# A minibinder against a bacterial metal-sensing transcriptional repressor

The binder covered a largely helical surface of a bacterial metal-sensing transcriptional repressor, where a strip of leucines and other nonpolar side chains ran between charged residues. All structures and outcomes here came from computational prediction, with no experimental test.

Target sequence: MPHAHTHVNKGIVNRLARVEGQVRSVKSMVESGRDCGDVLIQIAAARAALDRAGRLILEDHMQHCILEAVEEGRGQEALDDLKVALKQFIR

Starting binder: MSPEERLKAAIRELKAAGEAGDVKLFKARGPDVVKAFADFVEYTRRMLKIDPEKGERDADTNLELLEEIVKTLIENKAIRKAAAAQ

This is the structural model for those sequences.
């Protein structure tokens, strides 16, 4: 998001760290010639974990950025920015 | 109750709290609306894979309800500002 508002959510960061590890594991599995079924199972797990992180990022963004931006008189700007991001995330 | 219906209900409760001038309740309903909105976004993403035409209509509704949420927040701030000026 191109907002000046930023914040750190350790829960989100921790979930992304898990996804990073899962992707690293998939890379290693492919490099070592692991069974395709095992690789696809691990990919599915990584994708699910990333989707969960995405949901938390959306919730966090709405709760902090929109509420804060409206209070500071930037509600329309926050809405316009979120609409652009939402169109990409939904698809 | 569908994710869309739950979100509409949460927005109605937020609006009612704002109209009542209940600042504590209004702020308490914010998280409820955020959760319901995230639920509807997740539902829409799944629906786009299952039934693309319905999923696209749900996606349009997601954007419409987002606008309604932000409009509600803006209107509540205007009401609070007017009350404080008295």
């Amino acid at each position: 998001m191109p907002h000046a508002h930023t914040h750190v959510n350790k829960g989100i960061v921790n979930r992304l760290a898990r996804v990073e590890g899962q992707v690293r594991s998939v890379k290693s599995m492919v490099e070592s010639g692991r069974d395709c079924g095992d690789v696809l199972i691990q990919i599915a797990a990584a994708r699910a974990a990333l989707d969960r992180a995405g949901r938390l990022i959306l919730e966090d963004h709405m709760q902090h950025c929109i509420l804060e931006a409206v209070e500071e008189g930037r509600g329309q700007e926050a809405l316009d920015d979120l609409k652009v991001a939402l169109k990409q995330f939904i698809r | 109750m569908s994710p869309e219906e739950r979100l509409k209900a949460a927005i109605r409760e937020l609006k009612a709290a704002g109209e009542a001038g209940d600042v504590k309740l209004f702020k308490a309903r914010g998280p409820d609306v955020v959760k319901a909105f995230a639920d509807f976004v997740e539902y829409t993403r799944r629906m786009l894979k299952i039934d693309p035409e319905k999923g696209e209509r749900d996606a349009d509704t997601n954007l419409e309800l987002l606008e309604e949420i932000v409009k509600t927040l803006i209107e509540n701030k205007a009401i609070r500002k007017a009350a404080a000026a008295q």

The binder made contact through its second and third helices. Each step altered the reference, the best design up to that point, and was judged against it.

## The ends of the interface

The first step changed R to D at position 45 and L to E at position 73, and predicted binding was sharply reduced. Binder R45 had formed a salt bridge with target D51 and contacted target F89 and I90, while binder L73 had rested on target I66 and V70. The variant had no reliable pose. Acids may have been unwelcome beside an aspartate or a nonpolar patch, but the two effects could not be separated.

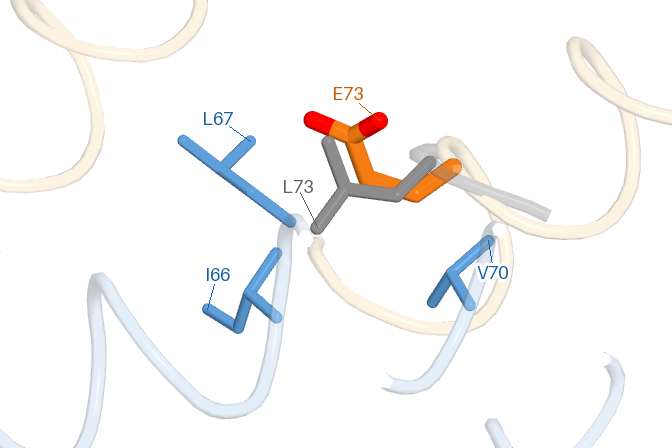
L to E at position 73 near target I66, L67 and V70, with the old side chain gray, the new one orange and target residues blue. Throughout, dashed lines are the polar contacts of just the one model drawn; the text goes by what most predictions agree on, which may be fewer bonds.

Changing E to V at position 56 and R to Y at position 80 reduced predicted binding. Binder E56 had paired with target R91, and binder R80 with target E71. The valine found no lasting partner and the tyrosine lay against target V70, apparently a poor exchange for two salt bridges.

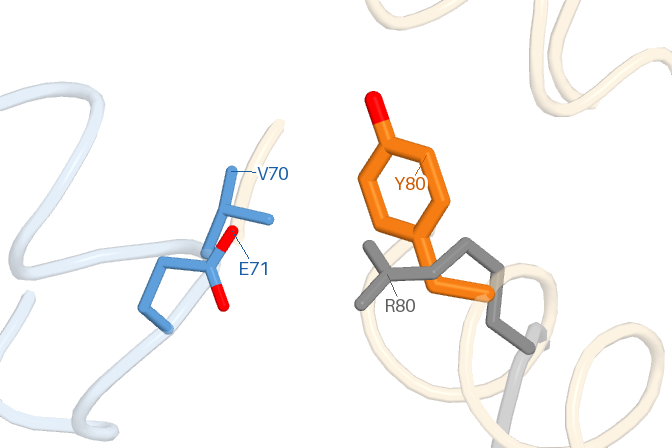
R to Y at position 80, with target V70 and E71.

With T to Y at position 44 and I to Y at position 74, predicted binding was greatly reduced. Binder T44 had only grazed target I90, and binder I74 had no consistent contact. The rings may have been too bulky, but no dependable pose emerged to show this.

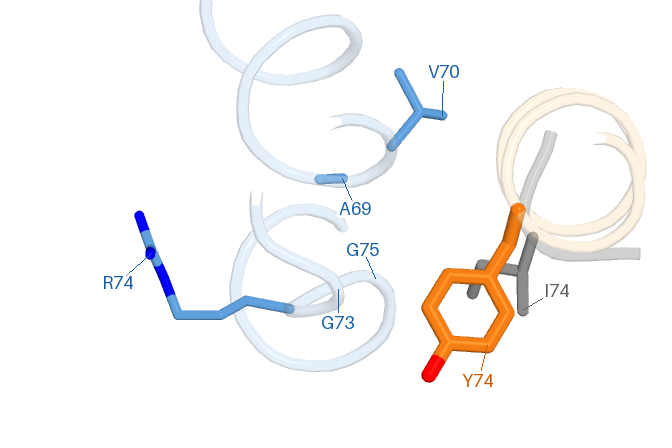
I to Y at position 74, near target V70, G73 and G75.

A single substitution, R to Q at position 45, improved predicted binding. Glutamine gave up the salt bridge to target D51 but kept the hydrogen bond to the target F89 backbone and the packing on target I90, which binder T44 now shared. A shorter, neutral hydrogen-bond donor seemed to suit this partly nonpolar site. This design became the reference.

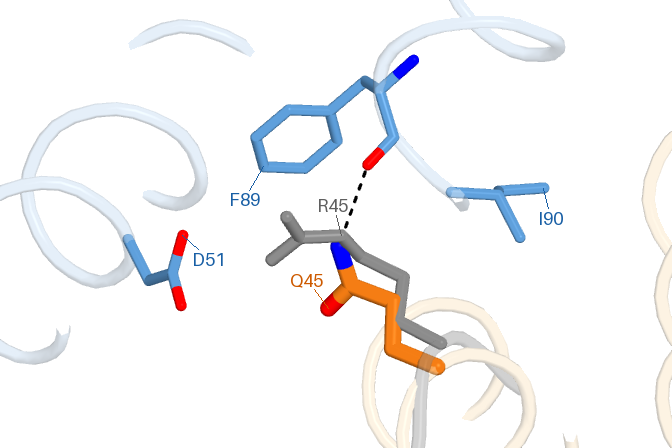
R to Q at position 45, with target D51, F89 and I90.

## Around target R55 and E59

Next came K to Q at position 35 and T to A at position 61, which strongly reduced predicted binding. Binder K35 had sat near the like charge of target R55; glutamine removed that pairing but only brushed target E59. Position 61 had no stable contact in either form. Elsewhere, binder D39 lost its salt bridge to target R55.

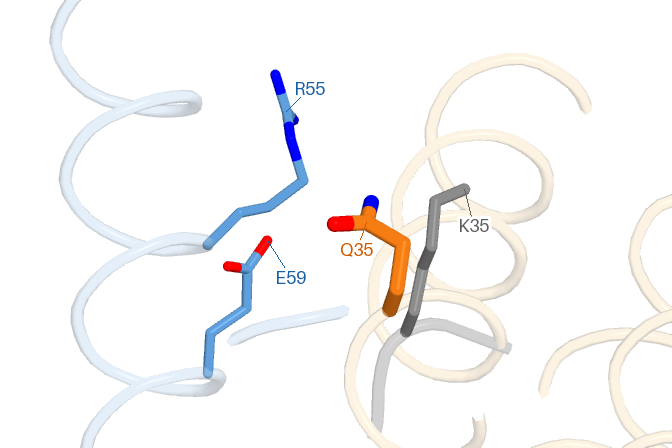
K to Q at position 35, beside target R55 and E59.

Predicted binding was reduced by D to L at position 39 with I to V at position 74. Leucine replaced the salt bridge to target R55 with no lasting contact, while valine touched target Q76 as isoleucine had. The missing charge pair may have contributed, though neither substitution was tested alone.

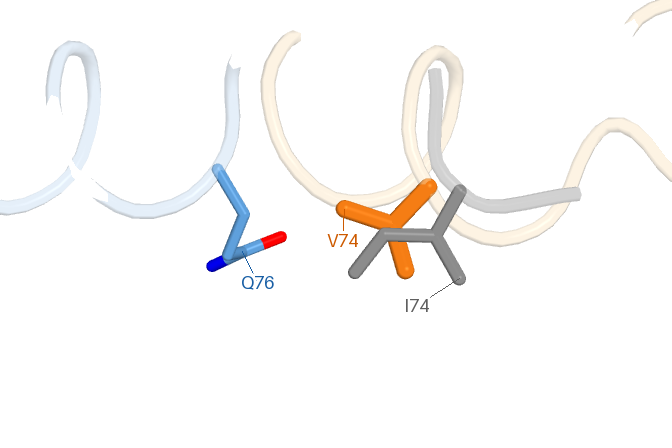
I to V at position 74, with target Q76.

On its own, K to Q at position 35 greatly reduced predicted binding. No trustworthy pose remained, so this substitution was harmful even without the change at position 61. Despite its proximity to target R55, the lysine may have offered a useful attraction to target E59.

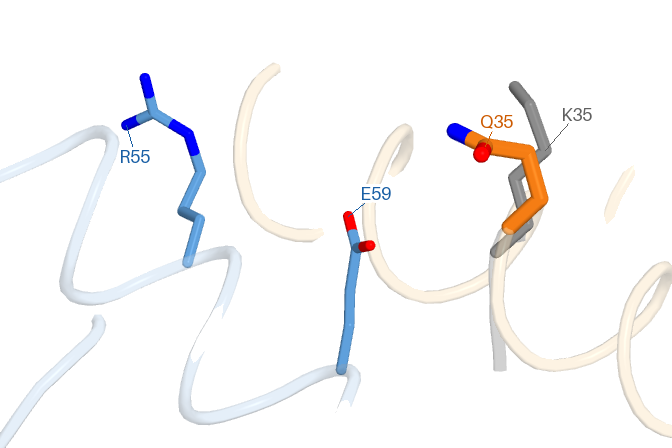
K to Q at position 35 as a single substitution, with target R55 and E59.

## The nonpolar strip and its borders

Substituting V to M at position 41 sharply reduced predicted binding. Valine had packed against target L86 and F89, and methionine also reached target R55, L58 and I90. However, binder F37 lost target L58 and binder A38 lost target R55, suggesting that the longer side chain crowded out its neighbours.

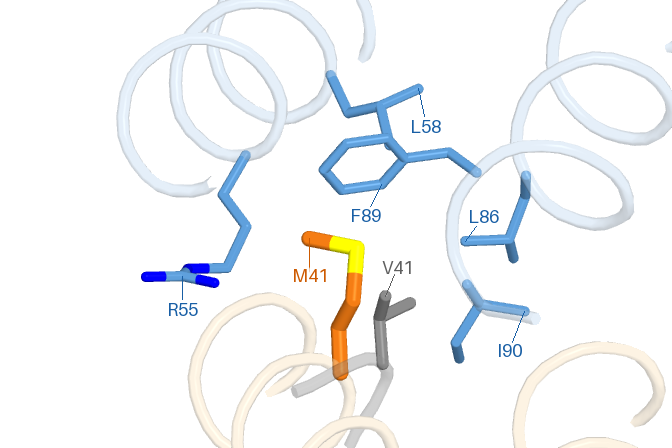
V to M at position 41, among target R55, L58, L86, F89 and I90.

The pair V to R at position 34 and K to M at position 77 left predicted binding much reduced. Arginine hydrogen-bonded to target Q63 but lost valine's contact with target M62. Methionine traded lysine's hydrogen bond to the target G73 backbone for packing on target L67, V70 and E71. Either lost interaction could have mattered.

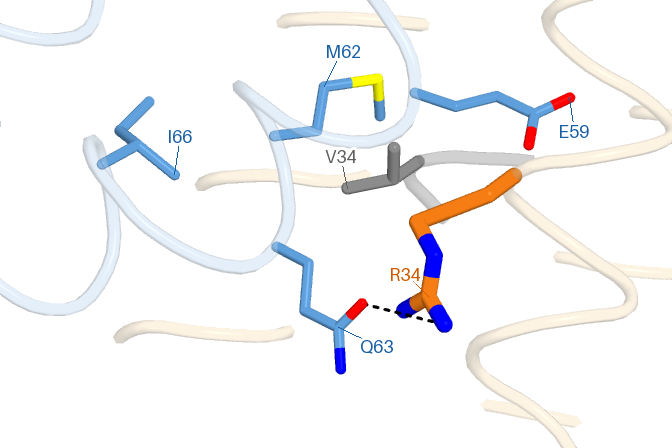
V to R at position 34, with target E59, M62, Q63 and I66.

After E to V at position 42 and I to T at position 69, predicted binding was again heavily reduced. Valine touched target R55 but could not replace glutamate's salt bridge. The smaller, more polar threonine lost isoleucine's light contact with target M62 and L79, possibly loosening the nonpolar centre.

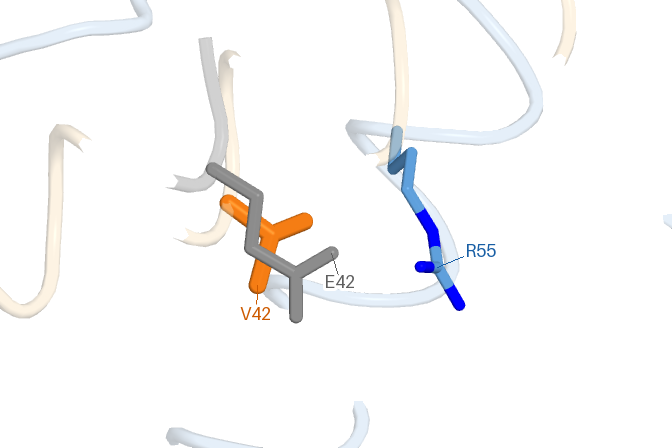
E to V at position 42, beside target R55.

## Around target V70 and Q76

Adding a hydroxyl, through F to Y at position 26, reduced predicted binding. Phenylalanine had lain on target V70, whereas tyrosine had no regular partner, and binder K27 lost target V70 and E71. The hydroxyl may have shifted how the binder sat.

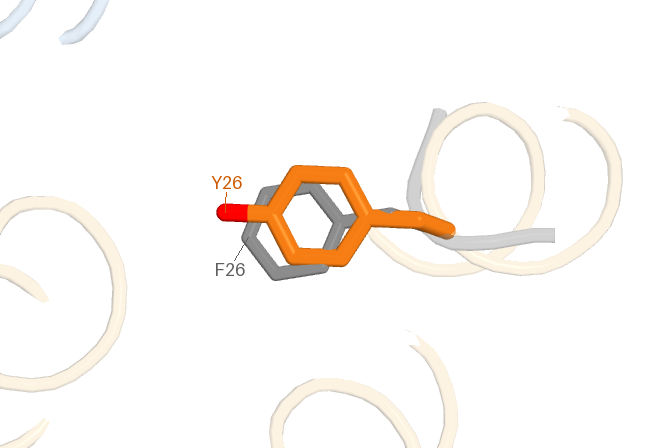
F to Y at position 26, with the old binder laid onto the new pose and no target residue close enough to draw.

Predicted binding was essentially unchanged by E to A at position 42 with L to Q at position 73. Alanine touched target R55 without a salt bridge, and binder Q45 gained a hydrogen bond to that arginine, perhaps compensating. Glutamine 73 of the binder met target L67 and V70, where leucine had met target I66, A69 and Q76. Binder F26 and K27 lost their contacts here too, so neither these nor the position 42 salt bridge appeared essential. The reference stayed as it was.

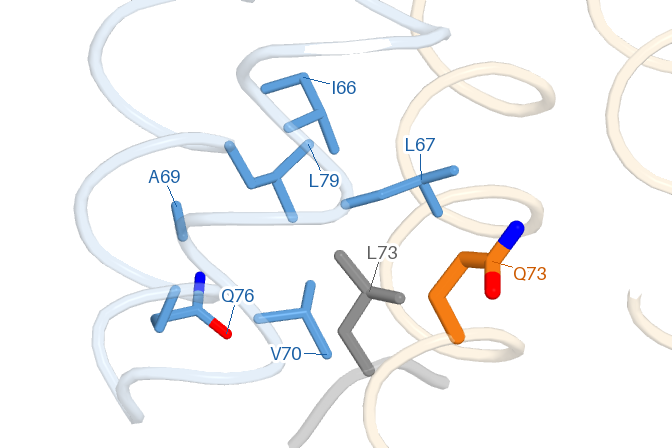
L to Q at position 73, with target I66, L67, A69, V70, Q76 and L79.

Combining P to K at position 31 with I to E at position 74 improved predicted binding. Lysine just reached target Q63, which proline had not, and glutamate kept the contact with target Q76. Binder V41, E42 and Q45 made new contacts with target R55, while the binder D39 salt bridge disappeared. Removing a helical proline or placing a polar group by a glutamine could have helped, but the contacts gave no clear explanation. Both substitutions entered the reference.

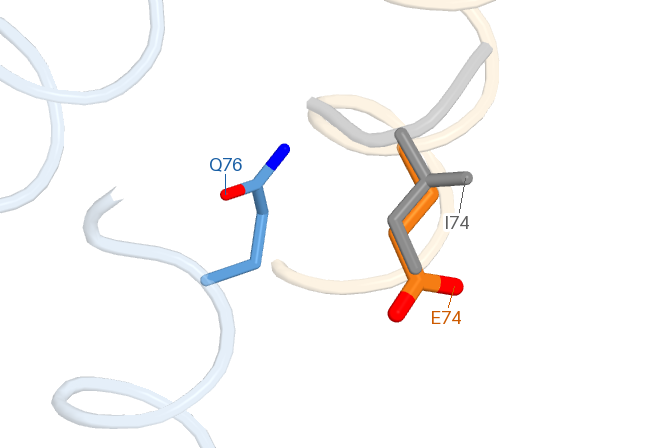
I to E at position 74, beside target Q76.

## Around target M62 and L79

Changing L to I at position 48 and L to Y at position 66 reduced predicted binding. Isoleucine retained the contacts with target I90 and R91. Tyrosine added target M62 and L86 to leucine's partners, target L79, L82 and K83. The ring may have overfilled the site, although the isoleucine could also have been responsible.

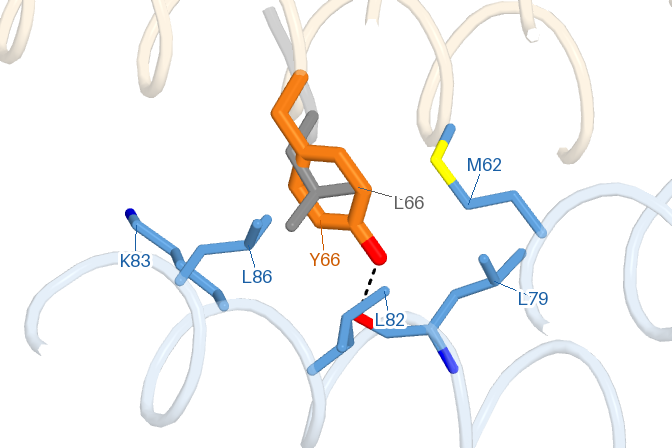
L to Y at position 66, among target M62, L79, L82, K83 and L86.

With G to Y at position 30 and N to D at position 76, predicted binding was improved. Glycine had scarcely reached target I66, whereas tyrosine packed on target M62 and L67 and hydrogen-bonded to the M62 backbone. Binder position 76 had no persistent contact before or after. Filling the space beside glycine was the likelier explanation, though it was not isolated. Both substitutions were carried forward.

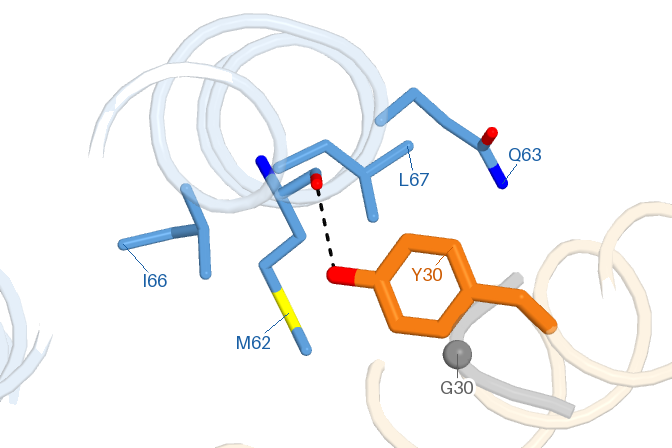
G to Y at position 30, with target M62, Q63, I66 and L67.

The step with V to S at position 34 and L to R at position 66 reduced predicted binding. Serine kept only target Q63, losing target E59 and M62. Arginine retained target L79 and L82 and hydrogen-bonded to the L79 backbone, but also brought a positive charge against target K83. Both plausibly weakened the nonpolar fit.

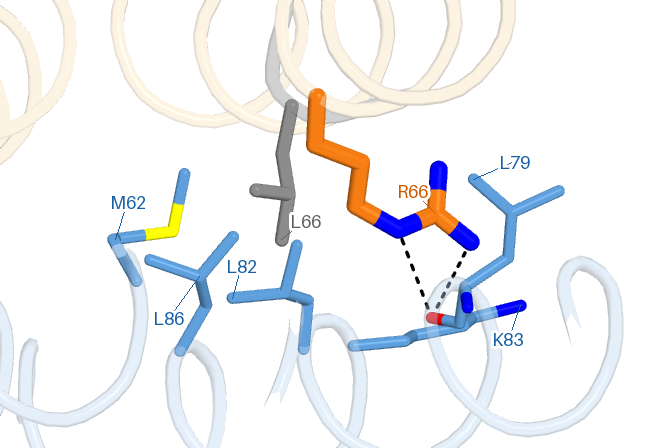
L to R at position 66, with target M62, L79, L82, K83 and L86.

## The resulting interface

The best design carried G to Y at position 30, P to K at position 31, R to Q at position 45, I to E at position 74 and N to D at position 76. Its predicted binding was greatly improved over the start, and its interface was modelled with confidence.

Final binder: MSPEERLKAAIRELKAAGEAGDVKLFKARYKDVVKAFADFVEYTQRMLKIDPEKGERDADTNLELLEEIVKTLEEDKAIRKAAAAQ

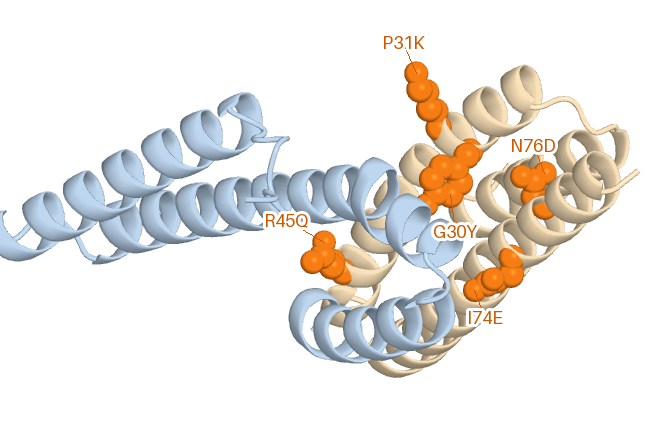
The whole final complex, with the target pale blue, the binder pale orange and side chains that differ from the start as orange spheres.

The predictions favored a close nonpolar fit along target L58, M62, L79, L82, L86, F89 and I90, supplied by binder V34, F37, V41, L48, L63 and L66. They also favored a neutral amide at binder position 45, hydrogen-bonding to target R55 and the F89 backbone, and probably an aromatic ring at position 30 against target M62 and L67.

At the borders, the preferred design paired binder K35 with target E59, binder E56 with target R91, binder E67 with target K83 and binder R80 with target E71. The clearest substitutions to avoid were glutamine at binder position 35, methionine at 41 and tyrosine at 26. Less certainly, because they were tried only in pairs, the predictions disfavored polar replacements for binder V34 and larger side chains in place of binder L66.